The starting design was a nanobody modeled against the PilZ domain of the flagellar brake protein YcgR from Thauera aminoaromatica. It laid its CDR2 and CDR3 loops across the target's strands and neighboring loops.

Target sequence: QRREFYRLQVPLAHELSCLLKAEDLARKPVEVSARVIDIGAGGVAVVVPTGAAEFVIGGTLPACRLALPDGEPIELDLEVRNLNRQTQRNGTEQLRVGLRFAALPRAADTRIQRYIFK

Starting design: QVQLQESGGGLVQPGGSLRLSCAASGFTSRNYIMSWVRQAPGEGREWVSYIFVLFDSPYYADSVKGRFTIARDNVKNTLYLLMDSLKSDDTAVYYCARTPRYVFNPKDLSYIDVWGQGTQVTVSS

Structure prediction before any mutation:
């Protein structure tokens, strides 16, 4: 199995978070705290409440922050790759957002790889 | 026991400054959104400020922006509200509050799951 394609499923107990710097429907800046559900060498998948922000496939979210269990949050740019609407058992809608790491610094890459393959 | 205890309120002249403290116990505030909410005499509760503690990302109501600063001390598990240039309209009971970190709108007080007891701030000449 190639390590660069591996996606670690993040258990709820780990509580990995990403702070997304996005825009609402009125094009106003908004920050959304999103739960990370999987992470790989090239990106993360997160869930957010539907309507918390506007996401466009191909759009770039600059200066987002990824909190790993160790150390300070990592600042990184993210690119929206896919969007999937999900309905939870209680009827609440959420959006699964697939995000690619853009221009990932080597130190950040090392920290992410260490978390994935520990 | 999960608790929030505010302190630092008092009587101050217009233009004065105060620092409110909120000691958190029974939980680590790093995993939450922490807020300050105030209630003026005869009014409903009004959101003042919140912070995504994990990310040190603060937000302020327009009425206090530029005058108030939310801050925290991770070692003491304590939240602060630094209030400068106080006006008579700032007279209120100030509450510290806790919100789960994955909510639709942190300004919506209905998401608050822990409230402090409040501390009185009075701005009068």
């Amino acid at each position: 199995q190639r390590r660069e394609f591996y996606r670690l499923q993040v258990p709820l107990a780990h509580e990995l978070s990403c702070l997304l710097k996005a825009e609402d429907l009125a094009r106003k800046p908004v920050e959304v705290s999103a739960r990370v559900i999987d992470i790989g060498a090239g990106g993360v998948a997160v869930v957010v409440p539907t309507g918390a922000a506007e996401f466009v496939i191909g759009g770039t979210l600059p200066a987002c922050r990824l909190a790993l269990p160790d150390g300070e949050p990592i600042e990184l740019d993210l690119e929206v790759r896919n969007l999937n609407r999900q309905t939870q058992r209680n009827g609440t809608e959420q959006l699964r957002v697939g995000l690619r790491f853009a221009a990932l610094p080597r130190a950040a890459d090392t920290r992410i790889q260490r978390y994935i393959f520990k | 026991q999960v608790q929030l205890q505010e302190s630092g309120g008092g009587l101050v002249q217009p233009g004065g400054s105060l620092r409110l403290s909120c000691a958190a116990s029974g939980f680590t505030s790093r995993n939450y959104i922490m807020s300050w909410v105030r209630q003026a005499p005869g009014e409903g509760r009004e959101w003042v400020s919140y912070i995504f503690v994990l990310f040190d990302s603060p937000y302020y109501a327009d009425s206090v922006k530029g005058r108030f600063t939310i801050a925290r001390d991770n070692v003491k598990n304590t939240l602060y509200l630094l209030m400068d240039s106080l006006k008579s309209d700032d007279t209120a009971v100030y509450y510290c509050a806790r919100t789960p970190r994955y909510v639709f709108n942190p300004k919506d007080l209905s998401y608050i799951d822990v409230w402090g007891q409040g501390t009185q701030v009075t701005v009068s000449s």

Residues are numbered sequentially along each chain, not by an antibody scheme. From CDR2, Phe52, Leu54 and Phe55 covered the surface around target Leu19 and Ala67, while Tyr59 met target Glu31. From CDR3, Arg101 paired with target Glu15, Tyr102 lay along target Ser33 to Arg35, and Phe104 rested on target Pro49, Gly51 and Ala52. All structures and effects on binding were computed, not measured. Each trial altered the binder and was compared with the reference, the best design up to that point.

## Trial 1: Tyr102→Phe

Binder Tyr102 packed against target Ser17, Ser33, Ala34 and Arg35 and hydrogen-bonded to Ser17. When Tyr102→Phe was modeled, the complex was slightly stabilized. The ring kept all four packing partners without the hydrogen bond, suggesting that the hydroxyl was dispensable. This variant became the reference.

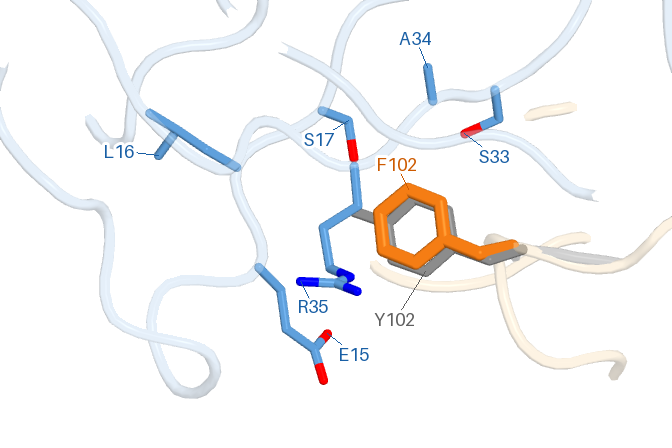
Tyr102→Phe, with the old side chain gray, the new one orange, and target residues including Ser17 and Arg35 blue. Only one of the repeated predictions is pictured each time, with dashes for its possible hydrogen bonds; the discussion ignores those that don't recur across predictions.

## Trial 2: Phe102→Met

Binder Phe102 covered that same patch. Our model estimated that Phe102→Met greatly diminished binding. The binder could no longer be placed reliably, perhaps because a flexible chain could not replace a flat ring against the strands.

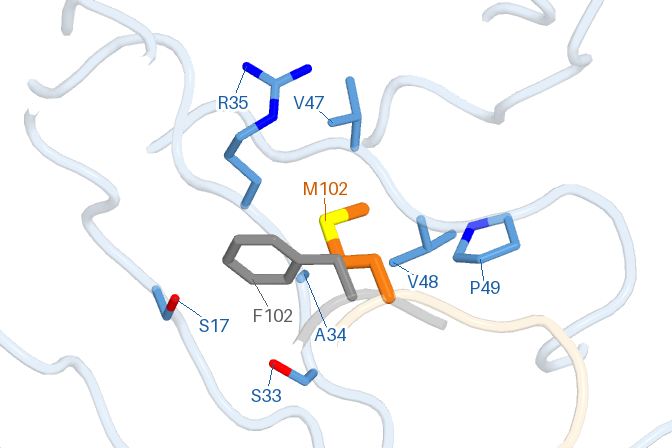
Phe102→Met near target Ser17, Ser33, Arg35 and Pro49.

## Trial 3: Positions 54, 101 and 102

Leu54→Tyr, Arg101→Thr and Phe102→Thr changed the residues touching target Ala67, Glu15 and the Ser33 strand, respectively. Once they were introduced, the predicted interaction weakened sharply. No dependable binding arrangement emerged. Loss of the ring at 102 was a plausible cause, although the substitutions were not separated.

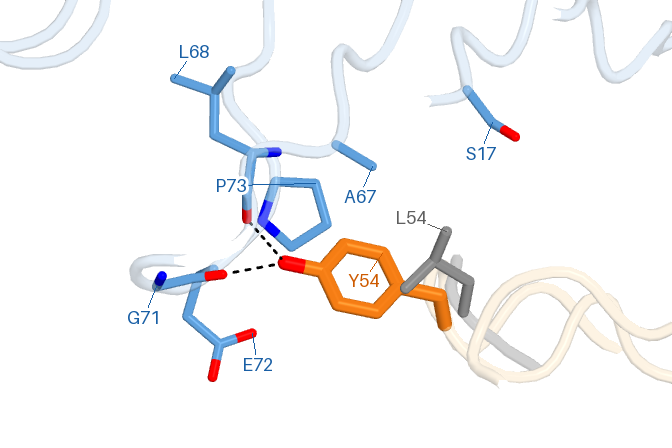
Leu54→Tyr near target Ala67, Leu68 and Pro73.

## Trial 4: Positions 54, 55 and 59

Binder Leu54 touched target Ala67, Tyr59 bonded to target Glu31, and Phe55 spanned target Ser17, Cys18, Leu19, Arg65, Ala67 and Pro73. When Leu54→Tyr, Phe55→Ile and Tyr59→Asn were modeled, the complex was destabilized. Tyr54 gained hydrogen bonds to the backbone of target Leu68 and Pro69, but Ile55 missed target Ser17 and Cys18, and Asn59 kept its bond without the packing. The new bonds apparently did not repay the lost aromatic contacts.

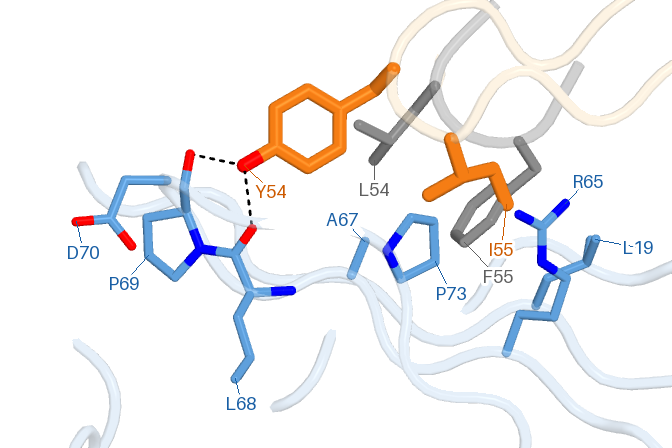
Phe55→Ile and Leu54→Tyr among target Leu19, Arg65, Ala67 and Pro69.

## Trial 5: Val103→Glu

Binder Val103 only grazed target Pro49. Our model estimated that Val103→Glu left binding essentially unchanged, and the reference was kept. The glutamate found no lasting partner, and although neighboring contacts shifted, the position appeared peripheral enough to accept a charge.

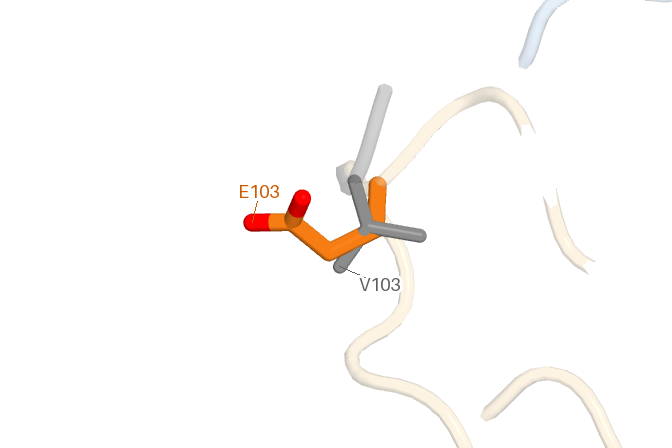
Val103→Glu, with no target residue close enough to be drawn.

## Trial 6: Ser57→Asn

Binder Ser57 hydrogen-bonded to target Arg65. Once Ser57→Asn was introduced, the computed interaction weakened. Asparagine instead bonded to target Glu31 and touched target Leu19. These contacts did not explain the loss, though the site may prefer a small residue.

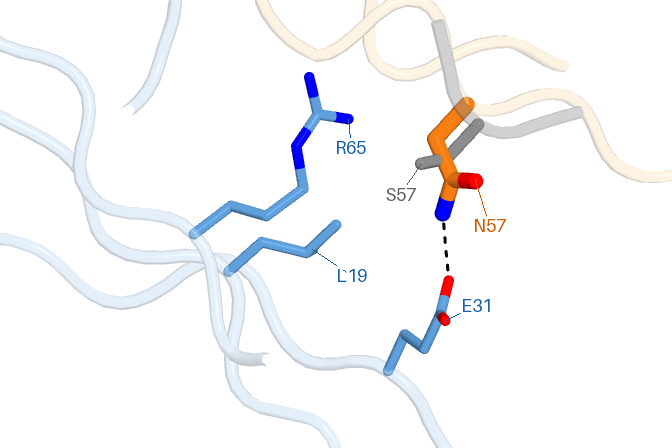
Ser57→Asn beside target Leu19, Glu31 and Arg65.

## Trial 7: Positions 54, 101 and 102

This trial combined Leu54→Val, Arg101→Gln and Phe102→Tyr. Leu54 had touched target Ala67 and Phe102 the target's Ser33 strand, while Arg101 had formed a salt bridge with target Glu15 and hydrogen bonds to its backbone and to target Ser17. Our model estimated that the combination greatly boosted binding, and it became the reference.

Val54 made only glancing contacts, Gln101 bonded to target Ser17 and Ser33, and Tyr102 regained its bond to target Ser17. CDR1 also joined the interface, with binder Arg30 bonding to the backbone of target Leu68 and binder Asn31 to target Glu15. A shorter, neutral amide may have suited the serines while freeing the glutamate for CDR1, but no single substitution could be credited.

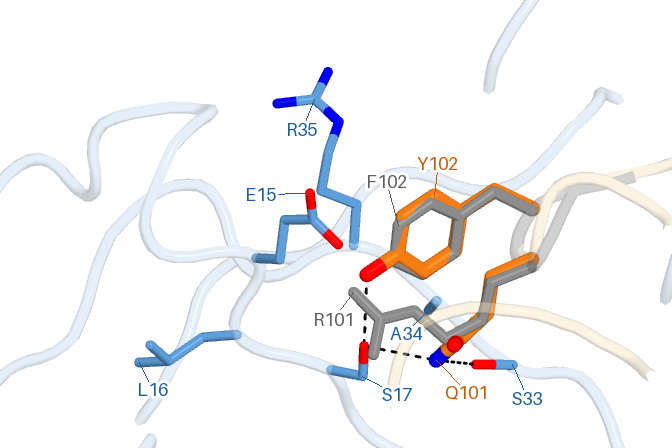
Phe102→Tyr and Arg101→Gln near target Glu15, Ser17 and Ser33.

## Trial 8: Phe52→Ile

Binder Phe52 rested on target Leu19 and Ser33. When Phe52→Ile was modeled, the stability of the complex was about the same, and the reference stood. Isoleucine retained only target Ser33, and binder Gln101 and Tyr102 each lost a contact with target Ser17. A ring therefore seemed optional here.

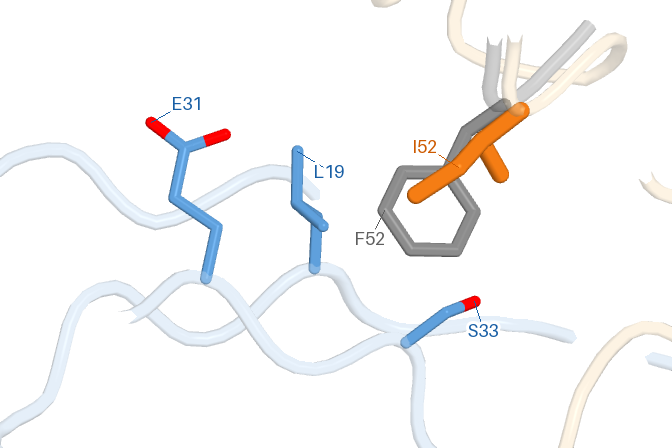
Phe52→Ile beside target Leu19, Glu31 and Ser33.

## Trial 9: Positions 54, 102 and 107

Binder Val54 brushed target Ala67 and Pro73, Tyr102 bonded to target Ser17, and Lys107 had no regular partner. Once Val54→Ala, Tyr102→Phe and Lys107→Ala were introduced, the predicted interaction weakened. Neither alanine made firm contact, Phe102 packed without the hydrogen bond, and binder Asn31 lost its bond to target Glu15. Several small losses may have added up.

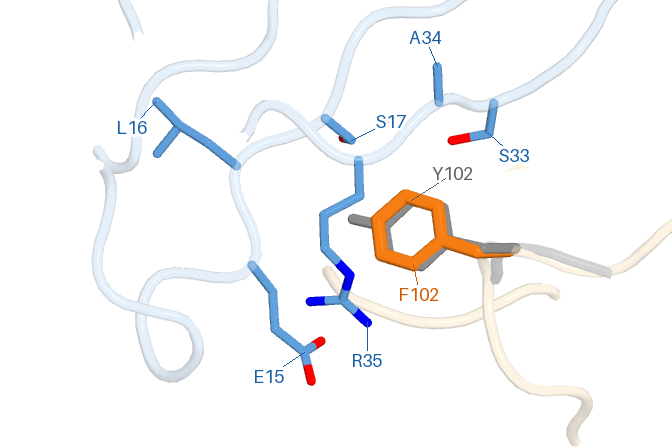
Tyr102→Phe near target Glu15, Ser17, Ser33 and Arg35.

## Trial 10: Arg30→Met

Binder Arg30 hydrogen-bonded to the backbone of target Leu68. Our model estimated that Arg30→Met diminished binding. Methionine made no lasting contact, and the bonds around target Glu15 and Ser17 rearranged. Its side chain cannot donate a hydrogen bond, which probably cost CDR1 its hold on the target loop.

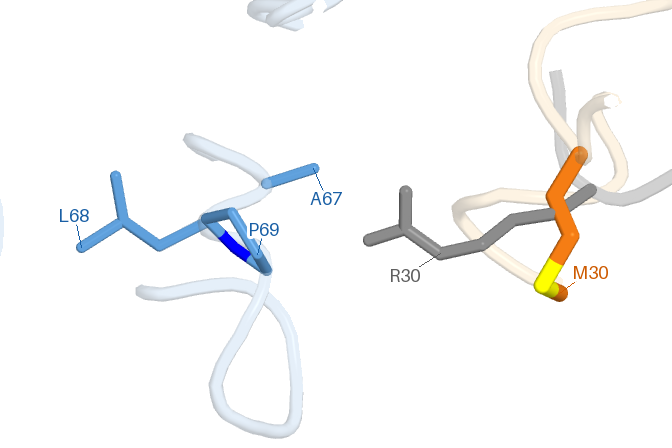
Arg30→Met near target Ala67, Leu68 and Pro69.

## Trial 11: Phe55→Ile

Binder Phe55 filled the patch around target Cys18, Leu19 and Ala67, with a backbone hydrogen bond to target Arg65. When Phe55→Ile was modeled alone, the complex was severely destabilized. Unlike in trial 4, no trustworthy placement remained. The shorter, branched side chain probably could not span the patch.

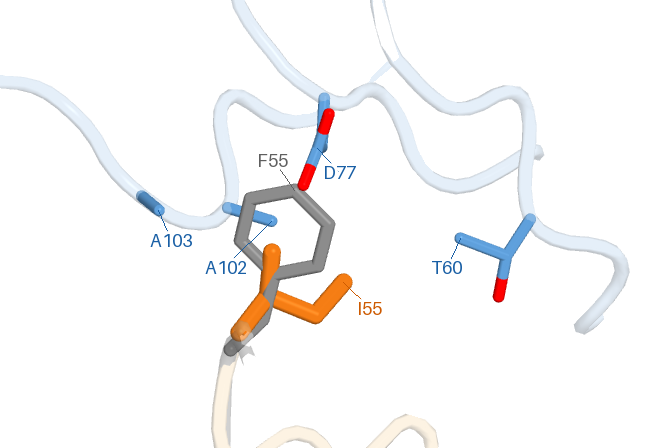
Phe55→Ile, with the old binder overlaid on the new pose, near target Thr60, Asp77, Ala102 and Ala103.

## Trial 12: Phe52→Asp

Binder Phe52 lay against target Leu19 and Ser33. Once Phe52→Asp was introduced, the predicted interaction weakened greatly, leaving the binder's position uncertain. Since isoleucine had been tolerated, the likely problem was the cost of burying a charge beside a leucine and near the acidic target Glu31.

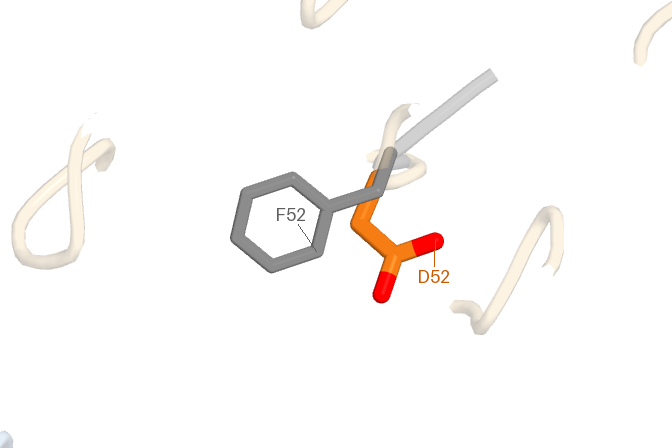
Phe52→Asp, with the old binder overlaid on the new pose and no target residue within drawing range.

## Trial 13: Positions 54, 101 and 105

Binder Val54 grazed target Ala67 and Pro73, Gln101 bonded to target Ser17 and Ser33, and Asn105 made no persistent contact. Our model estimated that Val54→Leu, Gln101→Pro and Asn105→Asp together diminished binding. Leu54 packed against target Ala67 and Asp105 stayed unengaged, but Pro101 formed neither hydrogen bond and binder Arg30 released target Leu68. These polar losses plausibly outweighed the added packing.

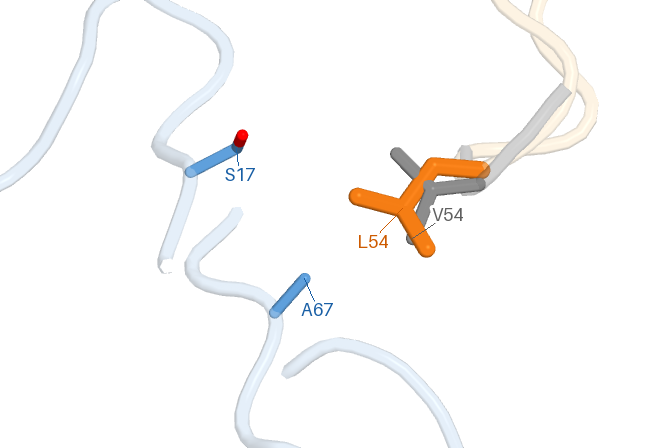
Val54→Leu beside target Ser17 and Ala67.

## Trial 14: Tyr59→His

Binder Tyr59 both packed against and hydrogen-bonded to target Glu31. When Tyr59→His was modeled, the complex was slightly stabilized, and the variant became the reference. Histidine kept both contacts, while binder Ser57 switched its hydrogen bond from target Arg65 to Glu31. The smaller ring may have let the two donors share the carboxylate.

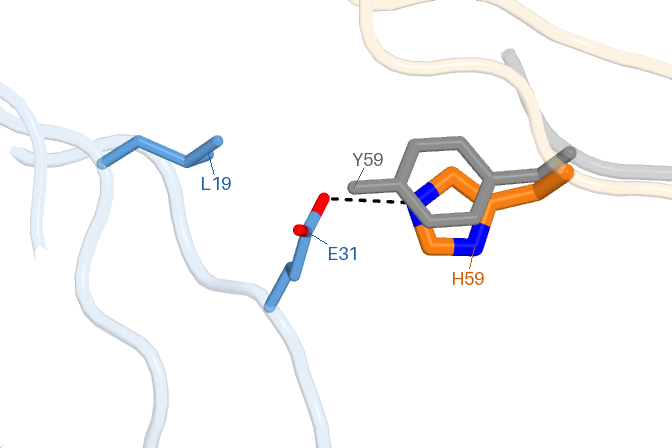
Tyr59→His beside target Leu19 and Glu31.

## Trial 15: Phe55→Leu

Binder Phe55 reached from target Ser17 across to Ala67 and Pro73. Once Phe55→Leu was introduced, the computed interaction weakened sharply. Leucine kept the backbone bond to target Arg65 and much of the packing, but lost target Ala67 and Pro73. Hydrophobicity alone seemed insufficient without the reach of the ring.

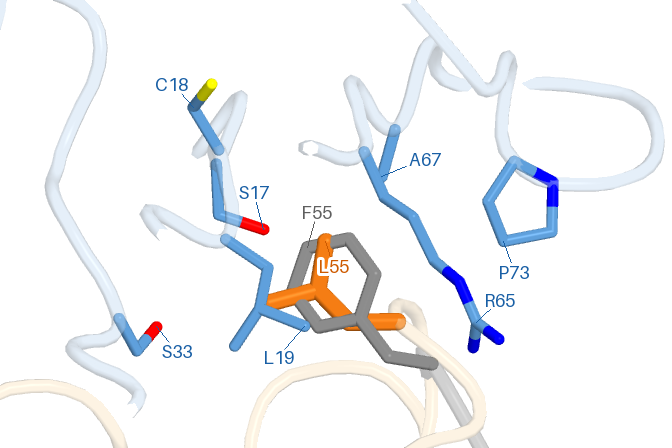
Phe55→Leu among target Ser17, Cys18, Leu19, Arg65, Ala67 and Pro73.

## Trial 16: Positions 101, 102 and 104

In this reference, binder Gln101 bonded to target Ser33, Tyr102 lay along the same strand, and Phe104 covered target Pro49, Gly51 and Ala52. Our model estimated that Gln101→Asn, Tyr102→Phe and Phe104→Tyr did not appreciably change binding, and they were not carried forward. Asn101 kept the hydrogen bond and both rings kept their packing, presumably because each substitution preserved the amide or aromatic character.

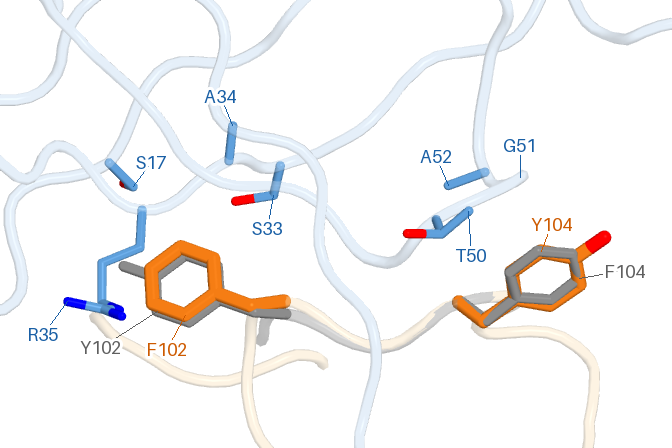
Tyr102→Phe and Phe104→Tyr near target Ser33, Arg35, Gly51 and Ala52.

## Trial 17: Positions 55, 59 and 104

Phe55→Thr, His59→Tyr and Phe104→Gln altered the residues on the target's Leu19 patch, Glu31 and Pro49 loop, respectively. When they were modeled, the complex was strongly destabilized and had no well-defined geometry. Tyrosine at 59 had been only slightly inferior, so the loss of one or both phenylalanines was the likelier cause.

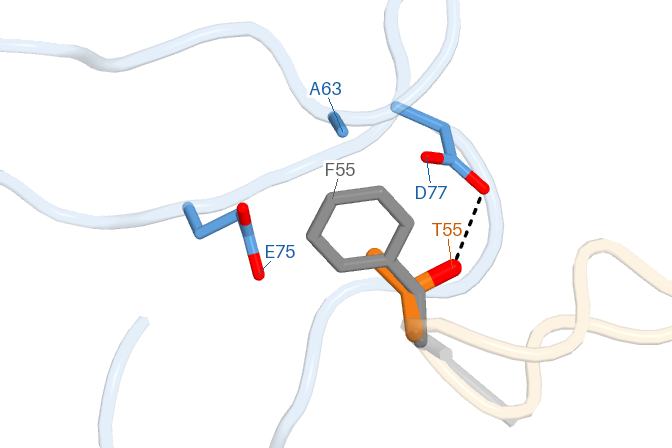
Phe55→Thr, with the old binder overlaid on the new pose, near target Ala63, Glu75 and Asp77.

## Trial 18: Phe55→Ile

With His59 in place, binder Phe55 still covered the patch around target Leu19 and Ala67. Once Phe55→Ile was introduced, the predicted interaction weakened greatly. As in trial 11, the binder could not be positioned with confidence, suggesting that its dependence on the ring persisted.

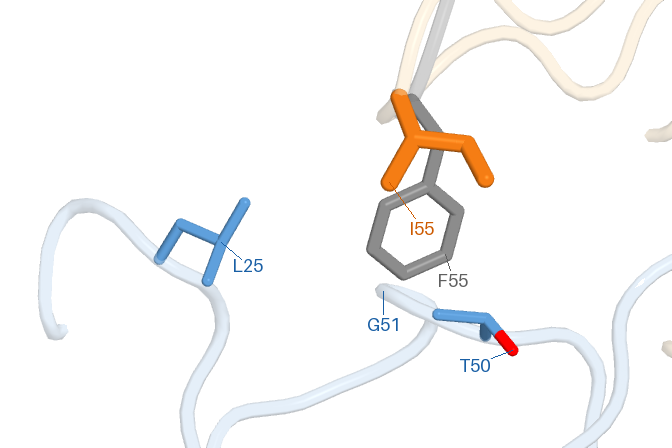
Phe55→Ile, with the old binder overlaid on the new pose, near target Leu25, Thr50 and Gly51.

## Trial 19: Positions 57, 101 and 102

Binder Ser57 bonded to target Glu31, Gln101 bonded to target Ser33, and Tyr102 covered target Ser17 and Ser33 to Arg35. Our model estimated that Ser57→Gln, Gln101→Thr and Tyr102→Val greatly diminished binding. Gln57 touched target Leu19 and Glu31 and bonded to Arg65, but Thr101 disengaged. Val102 made a backbone bond with target Ser33 yet packed only there and on target Pro49, and binder Arg30 lost its bond to the target backbone. Losing both the amide and the ring probably contributed.

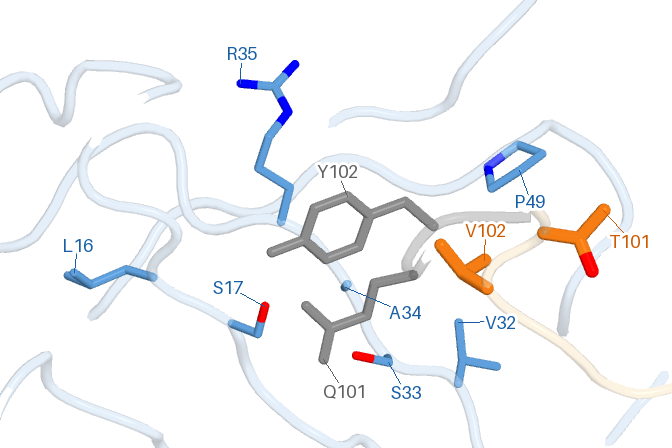
Tyr102→Val and Gln101→Thr near target Ser17, Ser33, Arg35 and Pro49.

## The best design and the target's preferences

The best design came from trial 14. It differed from the start by Leu54→Val, Tyr59→His and Arg101→Gln, and was predicted to bind far better, with a confidently modeled interface.

Final design: QVQLQESGGGLVQPGGSLRLSCAASGFTSRNYIMSWVRQAPGEGREWVSYIFVVFDSPHYADSVKGRFTIARDNVKNTLYLLMDSLKSDDTAVYYCARTPQYVFNPKDLSYIDVWGQGTQVTVSS

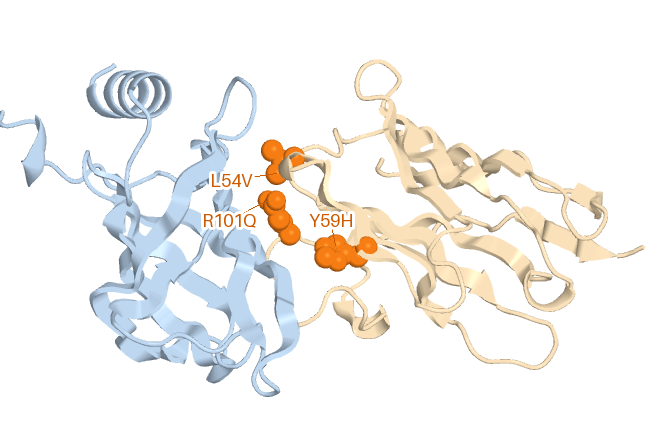
The final complex, with the target pale blue, the binder pale orange, and side chains that differ from the start as orange spheres.

The predictions favored an interface built on aromatic packing. The clearest need was for binder Phe55 on the patch around target Leu19, Ala67 and Pro73. Position 102 was best served by tyrosine or phenylalanine against target Ser33 to Arg35, and either ring appeared acceptable at 104 on the target's Pro49 loop. Position 52 accepted phenylalanine or isoleucine, suggesting that hydrophobic character was enough.

Around this core, the predictions favored hydrogen-bond donors: Arg30 for the backbone of target Leu68 and Pro69, Asn31 for target Glu15, Ser57 and His59 for target Glu31, and a neutral amide at 101 for target Ser33, although that amide was tested only alongside other substitutions. They disfavored nonaromatic residues at binder positions 55 and 102, aspartate at 52, larger amides at 57, and methionine in place of Arg30.